An arginine stands out from a helix of the target, a DUF2218 domain-containing protein from Actinomycetes, offering a binder both a charged tip and a long, partly hydrophobic stem. The binder here is a 126-residue nanobody (VHH).

Target sequence: MTFVSEGTSATDRAERYGSQLVKHFTHKDLEGSWEDGRGFVRFSAGLASFTAAPDALRLRVEADSEEGVERLRDVVERHLVRFGTRDELTVTWSDSGSEN

Starting nanobody: QVQLVETGGGLVQPGGSLRLSCTASGFTVDDRDMRWVRQAPGKGLEWLSGIIGLRGKTTYADSVKGRFTISRDNAKNTLYLQMNSLQPDDTAVYFCAAEADPDAGVLYGKPIKYYWGQGTQVTVSS

This is the structural model for those sequences.
């Protein structure tokens, strides 16, 4: 069973922050890539993926449990907010749901 | 260097209240999971309460739920434990602890290690 949560961070610098986020984690030896405004990082806890839109960075996290999704939301949000401190970035998440 | 310093312990009568403080240096209190743990004389460690990362979700052990409140002040880089309705069974050394690597479990699935303070004594007695 896969749990999914989607998030949005309003910014006109989505490409910059998305690529920065992926690069940060790939420098920690995690699997990931960023290409053509889209990217992903594979954590032990699950998968995070990102899409840069003109006015937002869109985020998606998925894991095998609600607890895993919550941990992924936290790690992704903490890093994004820290990178975007000057832009006062925030993330708004949807409720998690299950997918098969 | 990471350092955690607990203060606010002392002697209090049954039914009384204390607020413990844990001042952190070397990291910010909102960038990792932090917790309060106590050790009563002759007993093992008992987890009491935790607060999770930037989102600030709090959790409590059943033994203290409703009486103890964990909180933090990010500007002072300090974690708090407000303890109400204290009873003799609450007598213990109280520790704050922080994940040494806030992401290790999520990123790599490795066992979580903690930094610990030296503890502060709380004694509940008439």
């Amino acid at each position: 069973m896969t749990f999914v949560s989607e998030g949005t961070s309003a910014t006109d610098r989505a490409e910059r922050y998305g690529s920065q986020l992926v690069k940060h984690f790939t420098h920690k030896d995690l699997e990931g890539s960023w290409e053509d405004g889209r990217g992903f990082v594979r954590f032990s806890a699950g998968l995070a993926s990102f899409t840069a839109a003109p006015d937002a960075l869109r985020l998606r996290v998925e894991a095998d449990s609600e607890e895993g999704v919550e941990r992924l939301r936290d790690v992704v949000e903490r890093h994004l907010v820290r990178f975007g401190t000057r832009d006062e970035l925030t993330v708004t998440w949807s409720d998690s749901g299950s997918e098969n | 260097q990471v350092q955690l310093v607990e203060t606010g312990g002392g002697l209090v009568q049954p039914g009384g209240s204390l607020r413990l403080s844990c001042t952190a240096s070397g990291f910010t209190v909102d960038d990792r999971d932090m917790r309060w743990v106590r050790q009563a004389p002759g007993k093992g460690l008992e987890w009491l309460s935790g607060i999770i990362g930037l989102r600030g979700k709090t959790t409590y052990a059943d033994s203290v739920k409703g009486r103890f409140t964990i909180s933090r002040d990010n500007a002072k880089n300090t974690l708090y434990l407000q303890m109400n309705s204290l009873q003799p069974d609450d007598t213990a050394v109280y520790f704050c602890a922080a994940e040494a690597d806030p992401d290790a479990g999520v990123l790599y699935g490795k066992p979580i290690k903690y930094y610990w303070g030296q503890g502060t004594q709380v004694t509940v007695s008439s």

Every structure and binding verdict below comes from computation, and none from experiment. Numbering runs sequentially along each chain, without an antibody scheme.

That arginine is target Arg71, and in the starting model it forms salt bridges with binder Asp33 and Glu99. Farther along the helix, target Arg78 pairs with binder Asp103. Binder CDR2 lies against the same helix, while CDR3 residues 106 to 109 run past the target's Ser44 loop. Each candidate is made from the best design so far, called the parent sequence.

## Candidate 1

With p.Asp31Tyr and p.Arg55Asn, the complex is predicted to be about as tight as with the parent sequence. In CDR1, a backbone hydrogen bond to target Arg78 gives way to tyrosine packing. In CDR2, Asn55 makes no steady contact, giving up a salt bridge to target Glu70 but also removing a positive charge near target Arg73. Binder Leu54 loses its hydrogen bond to target Asp74. Gains and losses may cancel, and neither mutation is kept.

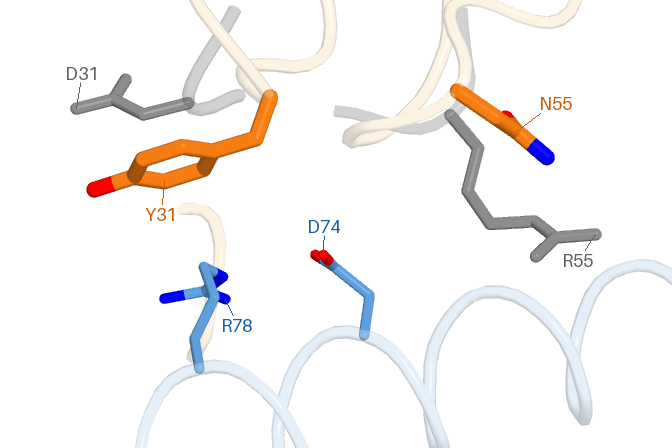
p.Arg55Asn and p.Asp31Tyr near target Asp74 and Arg78, with the old binder laid onto the new pose, old side chains gray, new ones orange and target residues blue. Only one of the repeated predictions is pictured each time, with dashes for its possible hydrogen bonds; some don't hold up in repeat predictions, and the text doesn't count them.

## Candidate 2

Predicted binding after p.Pro102Ser and p.Val106Trp is worse than that of the parent sequence. In CDR3, Pro102 only grazes target Arg78, whereas Val106 rests against target Arg71 and Val75 and hydrogen-bonds, backbone to backbone, with Ser44 and Ala45. The variant has no reliable pose. Tryptophan may be too large, though serine could also slacken the loop.

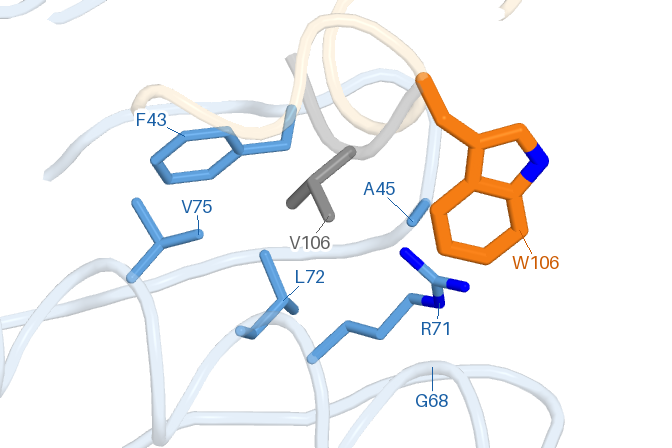
p.Val106Trp among target Phe43, Ala45, Arg71, Leu72 and Val75.

## Candidate 3

The variant with p.Asp30Glu and p.Leu107Trp trails the parent sequence in modelled binding. Asp30 in CDR1 is peripheral, but Leu107 in CDR3 nestles among target Phe25, Leu30 and Phe43. An indole ring plausibly overfills this hydrophobic patch, although the new contacts are uncertain and the two mutations cannot be separated.

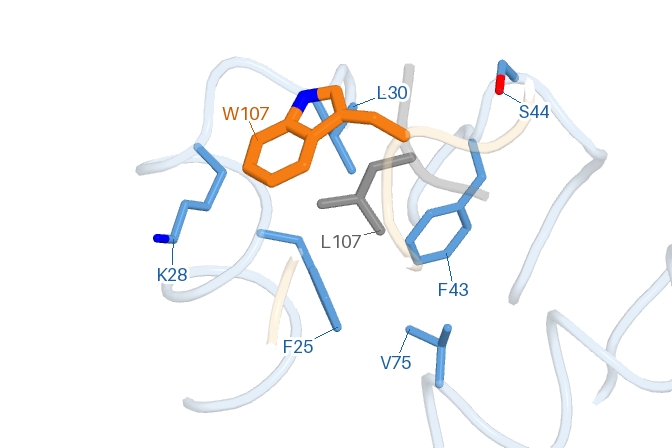
p.Leu107Trp beside target Phe25, Leu30 and Phe43.

## Candidate 4

The complex bearing p.Gly53Arg and p.Tyr108Gln is expected to be looser than with the parent sequence. Binder Tyr108 lies against target Leu30 and hydrogen-bonds to the backbone of target Lys28, while Gly53 in CDR2 just reaches target Asp74. Glutamine removes an aromatic surface and arginine adds bulk. Without a dependable pose, either could be responsible.

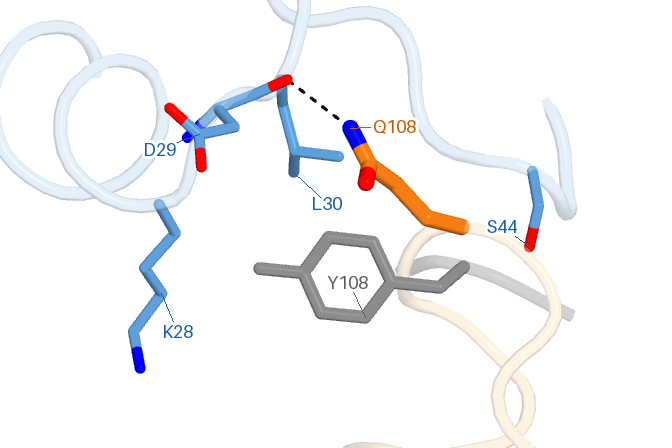
p.Tyr108Gln near target Lys28, Asp29, Leu30 and Ser44.

## Candidate 5

After p.Leu107Ile and p.Gly109Ile, computed binding is worse than for the parent sequence. Both original binder residues hydrogen-bond to target Ser44 through their backbones. Isoleucine branches close to the main chain and could distort that arrangement, but the variant cannot be placed well enough to tell.

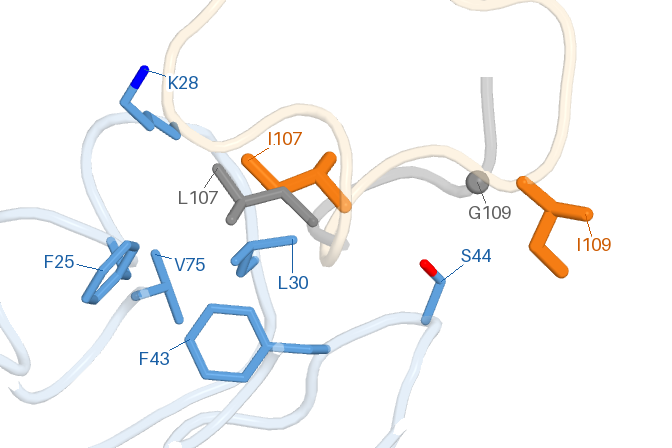
p.Leu107Ile and p.Gly109Ile with target Phe25, Leu30, Phe43 and Ser44.

## Candidate 6

Binding by the variant with p.Gly105Asn and p.Val106Met is predicted to fall behind the parent sequence. Binder Gly105 only brushes target Ser44, but it adjoins Val106 and its backbone pairing with the target. No trustworthy pose emerges. Asparagine may alter the turn, or the longer methionine may fit poorly where valine sits.

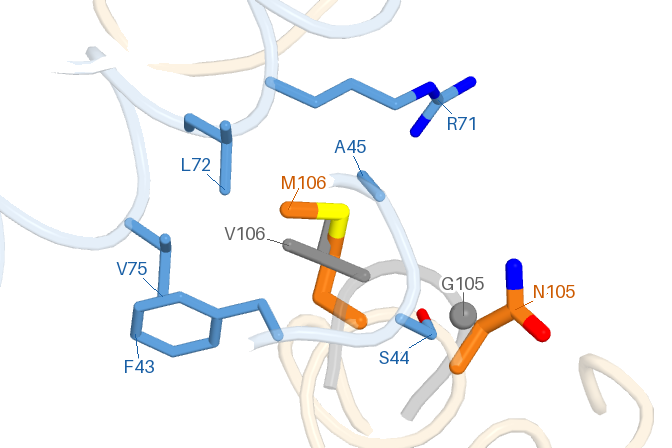
p.Val106Met and p.Gly105Asn near target Ser44, Ala45, Arg71 and Val75.

## Candidate 7

With p.Leu107Asp and p.Ile112Tyr, the modelled complex is looser than with the parent sequence. Binder Leu107 faces hydrophobic target side chains, where a carboxylate would be costly to bury. Binder Ile112 lies at the edge of target Arg71, which tyrosine might crowd. Both explanations are inferences, since the variant's pose is unresolved.

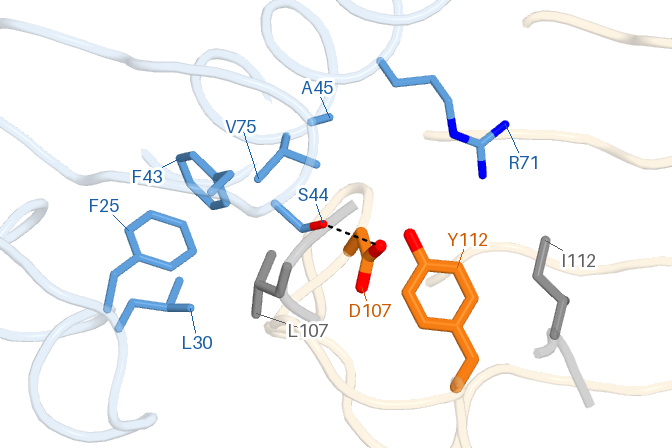
p.Leu107Asp and p.Ile112Tyr with target Phe25, Leu30, Phe43 and Arg71.

## Candidate 8

Expected binding after p.Asp31Tyr and p.Val106Phe is worse than that of the parent sequence. The model cannot settle on a pose. Tyr31 appears in candidate 1 without a net penalty, so suspicion falls on the ring replacing binder Val106 against target Arg71 and Val75, though that mutation is not tested alone.

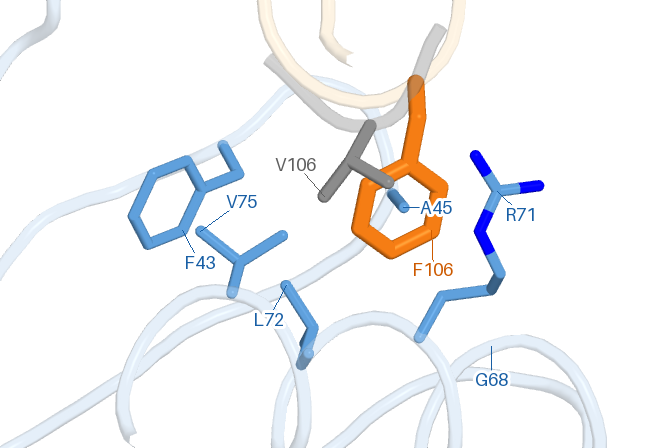
p.Val106Phe among target Phe43, Ala45, Arg71, Leu72 and Val75.

## Candidate 9

The variant with p.Gly105Pro and p.Lys110Gly surpasses the parent sequence in predicted binding. Pro105 in CDR3 skims target Ser44, as glycine does, and also target Arg71. Binder position 110 has no steady contact before or after, but Val106 gains packing against target Leu72. A rigid proline and a flexible glycine may together seat the loop better. Both mutations enter the parent sequence.

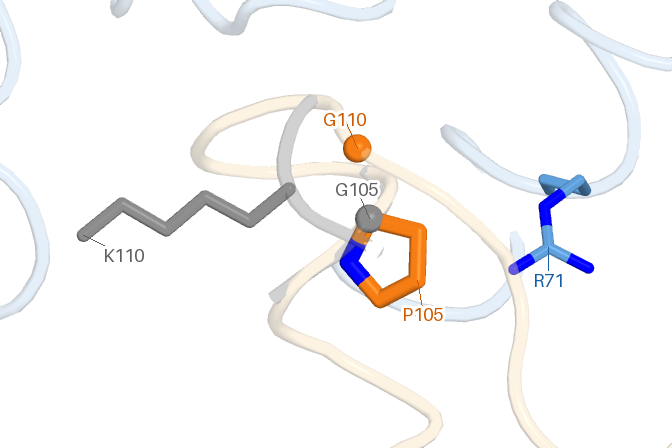
p.Gly105Pro and p.Lys110Gly with target Arg71.

## Candidate 10

The complex bearing p.Ile112Val is predicted to be far looser than with the parent sequence. Removing one carbon ends a faint contact with target Arg71. Two salt bridges also vanish, from binder Glu99 to target Arg71 and from binder Arg55 to its current partner, target Glu77. A new one between binder Asp101 and target Lys28 does not compensate. Ile112 may therefore brace the residues around target Arg71.

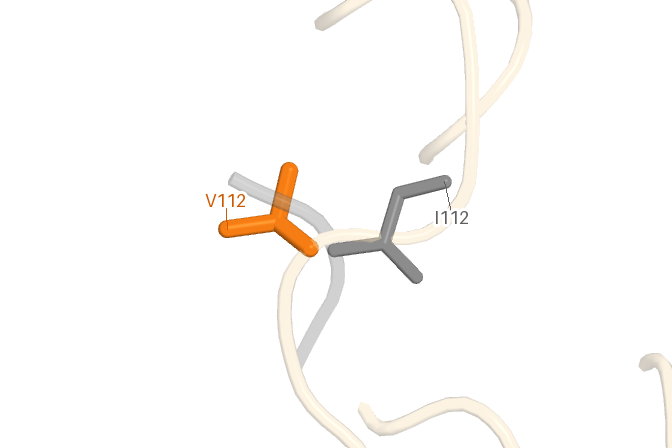
p.Ile112Val, with the old binder laid onto the new pose and no target residue close enough to draw.

## Candidate 11

Computed binding after p.Glu99Met is far worse than that of the parent sequence. Glu99 in CDR3 forms a salt bridge with target Arg71, which uncharged methionine cannot replace, and the variant has no credible pose. Because the mutation stands alone, it suggests that this charge pair anchors the interface.

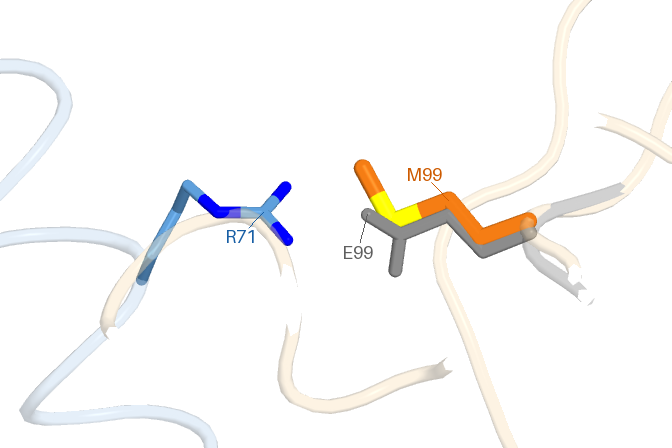
p.Glu99Met beside target Arg71, with the variant laid onto the earlier design's pose.

## Candidate 12

Modelled binding by the variant with p.Asp30Arg and p.Arg55His exceeds that of the parent sequence. Binder Arg55 pairs with target Glu77 but sits near the like charge of target Arg73. His55 holds Glu77 through a hydrogen bond and, being mostly neutral, probably eases the repulsion. Binder Leu54 also gains packing against target Asp74. Position 30 has no steady contact either way, though an indirect contribution is possible. Both mutations are carried forward.

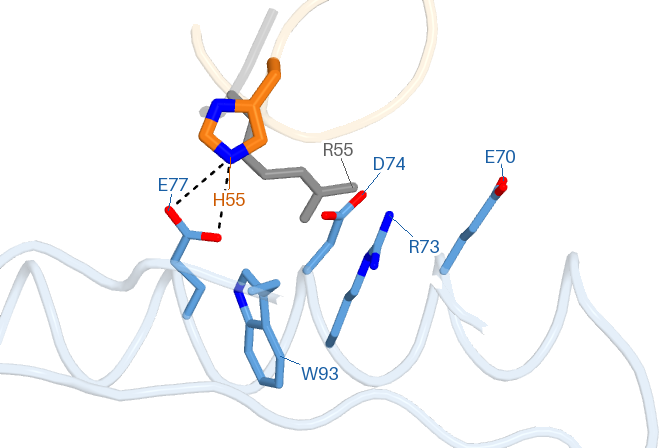
p.Arg55His near target Glu70, Arg73, Asp74, Glu77 and Trp93.

## Candidate 13

With p.His55Gly and p.Gly109Ser, the complex is expected to be much looser than with the parent sequence. The first removes the side chain that bonds to target Glu77, and the second adds one where the binder backbone meets target Ser44. The pose is uncertain. Candidate 1 tolerates losing the contacts at position 55, which points tentatively to Ser109.

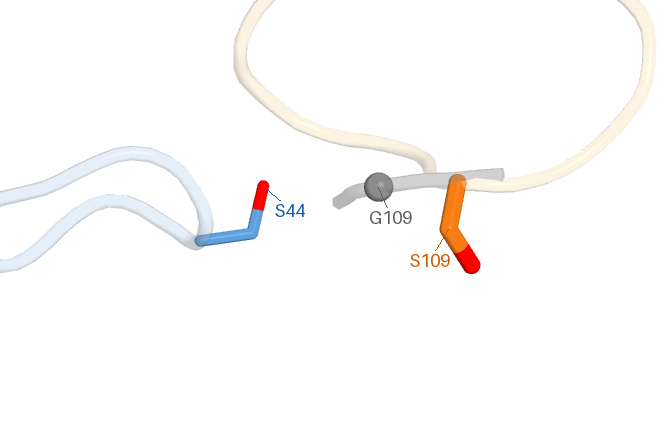
p.Gly109Ser beside target Ser44.

## Candidate 14

After p.Pro105Ala and p.Pro111Asn, predicted binding is far worse than for the parent sequence. Binder position 105 stays in marginal contact with the target, position 111 has no steady contact, and Leu54 loses its packing against target Asp74. These contacts do not explain so large a drop. Removing two prolines may leave CDR3 too mobile.

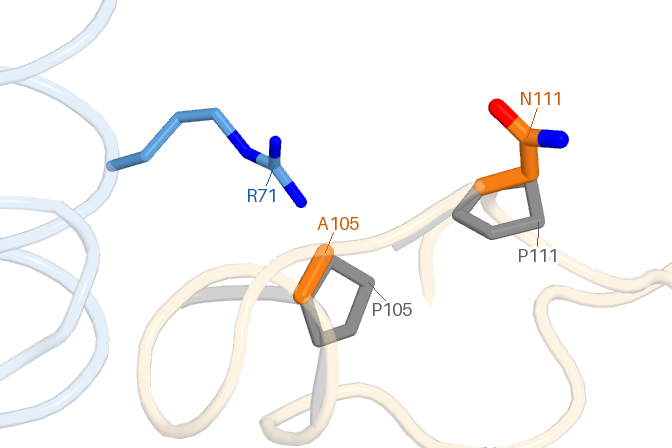
p.Pro105Ala and p.Pro111Asn with target Arg71.

## Candidate 15

The variant with p.Val106Lys and p.Gly109Asn lags far behind the parent sequence in computed binding. Binder Val106 is surrounded by target Ala45, Arg71, Leu72 and Val75, so lysine would bring a positive charge into a largely nonpolar space beside an arginine. Asn109 could also disturb the backbone bond to target Ser44. There is no reliable pose to confirm either idea.

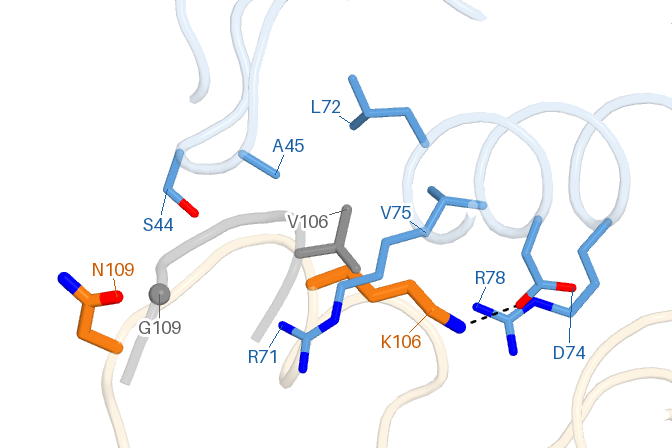
p.Val106Lys and p.Gly109Asn near target Ser44, Ala45, Arg71, Leu72 and Val75.

## Candidate 16

The modelled complex bearing p.Gly53Arg is far looser than with the parent sequence. Where glycine hardly meets target Asp74, arginine forms a salt bridge, but it also approaches the positive target Arg78. Binder Leu54 loses its backbone hydrogen bond to Asp74, and binder Pro102 loses its packing against Arg78. Repulsion and crowding appear to outweigh the new charge pair.

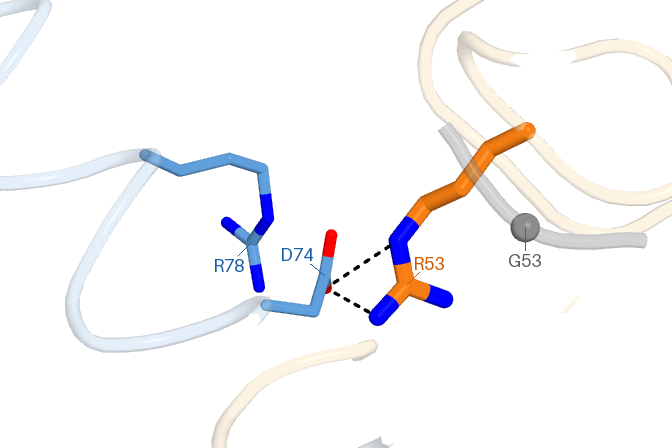
p.Gly53Arg near target Asp74 and Arg78, with the old binder laid onto the new pose.

## Candidate 17

Binding after p.Asp33Pro is predicted to be better than that of the parent sequence. This CDR1 position trades its salt bridge with target Arg71 for a glancing contact. Meanwhile, binder Ile52 gains packing against target Arg71 and Asp74, and binder Leu54 exchanges its Asp74 contacts for packing against target Val81. Proline may let CDR2 settle more favorably while binder Glu99 still satisfies the arginine's charge. The mutation joins the parent sequence.

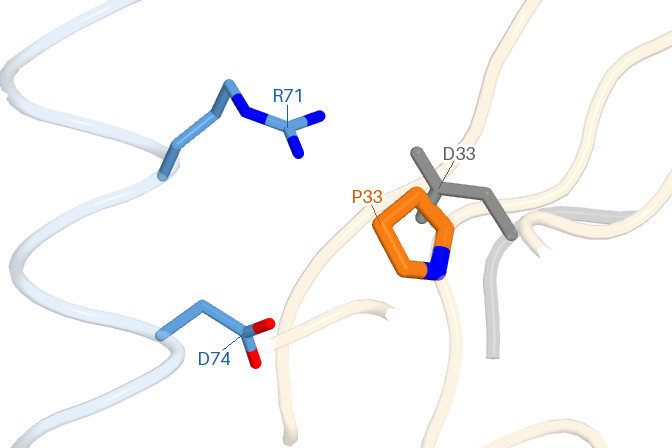
p.Asp33Pro near target Arg71 and Asp74.

## Candidate 18

Expected binding by the variant with p.Ile52His and p.Lys57Tyr trails that of the parent sequence. In CDR2, His52 still lies against target Arg71 and Asp74, and Tyr57 against target Glu70, but the lysine's salt bridge to Glu70 is gone. Binder Leu54 regains its bond to Asp74 and leaves target Val81, while binder His55 loses a hydrogen bond to the backbone of target Val91. The missing charge pair is a plausible cause, though His52 may share the cost.

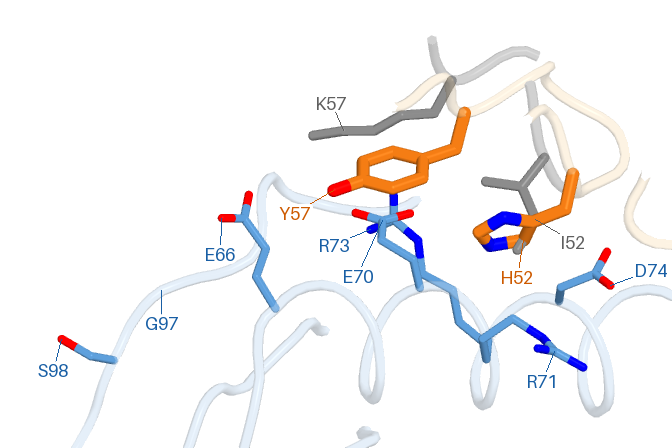
p.Lys57Tyr and p.Ile52His near target Glu70, Arg71, Arg73 and Asp74.

## Candidate 19

With p.Ile52Asn and p.Asp103Phe, the complex is computed to be looser than with the parent sequence. Binder Asn52 loses the isoleucine's packing, and Phe103 replaces a salt bridge to target Arg78 with packing against target Val75, Arg78 and His79. Binder Arg30 and Asp31 pick up bonds to Arg78, but CDR2 loses contact with target Val81 and Val91. The new contacts seem not to repay the losses, and neither mutation can be singled out.

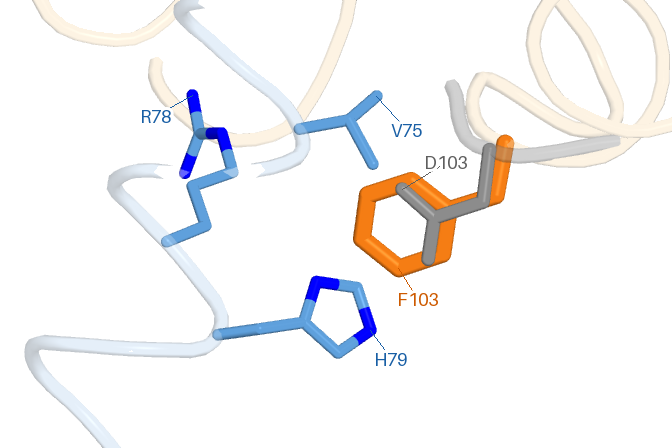
p.Asp103Phe beside target Val75, Arg78 and His79.

## Final design and target preferences

The best design overall is candidate 17, which carries p.Asp30Arg, p.Asp33Pro, p.Arg55His, p.Gly105Pro and p.Lys110Gly. Its interface is modelled with confidence, and its predicted binding is far better than that of the starting nanobody.

Final sequence: QVQLVETGGGLVQPGGSLRLSCTASGFTVRDRPMRWVRQAPGKGLEWLSGIIGLHGKTTYADSVKGRFTISRDNAKNTLYLQMNSLQPDDTAVYFCAAEADPDAPVLYGGPIKYYWGQGTQVTVSS

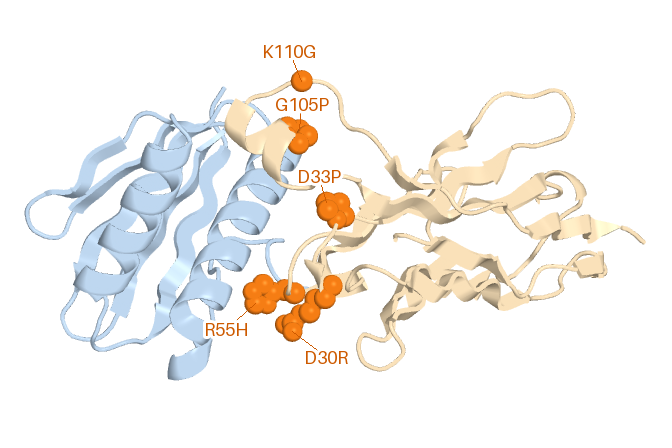
The whole final complex, with the target pale blue, the binder pale orange and side chains that differ from the start as orange spheres.

The predictions favor a CDR3 that pairs its backbone with target Ser44 and Ala45 and presents modest aliphatic side chains: Val106 toward the helix, and Leu107 toward target Phe25, Leu30 and Phe43. Aromatic Tyr108 and small Gly109 complete this binder segment. Every variant altering these four positions fares worse, although each carries a second mutation. Nearby, the models prefer binder Pro105 with Gly110, along with Pro111 and Ile112, probably for loop shape.

Along the target helix, they favor acidic binder residues at 99 and 103 for target Arg71 and Arg78, and lysine at 57 for target Glu70. Binder Ile52 and Leu54 supply hydrophobic packing, His55 offers a hydrogen bond to target Glu77, and proline is preferred to aspartate at 33.

The predictions argue against bulk or charge at binder positions 106 and 107, a side chain at 109, arginine at 53, shortening Ile112 and removing the charge of Glu99. They also favor judging each salt bridge by its surroundings, since gaining one at 53 accompanies far weaker predicted binding, while giving one up at 33 accompanies an improvement.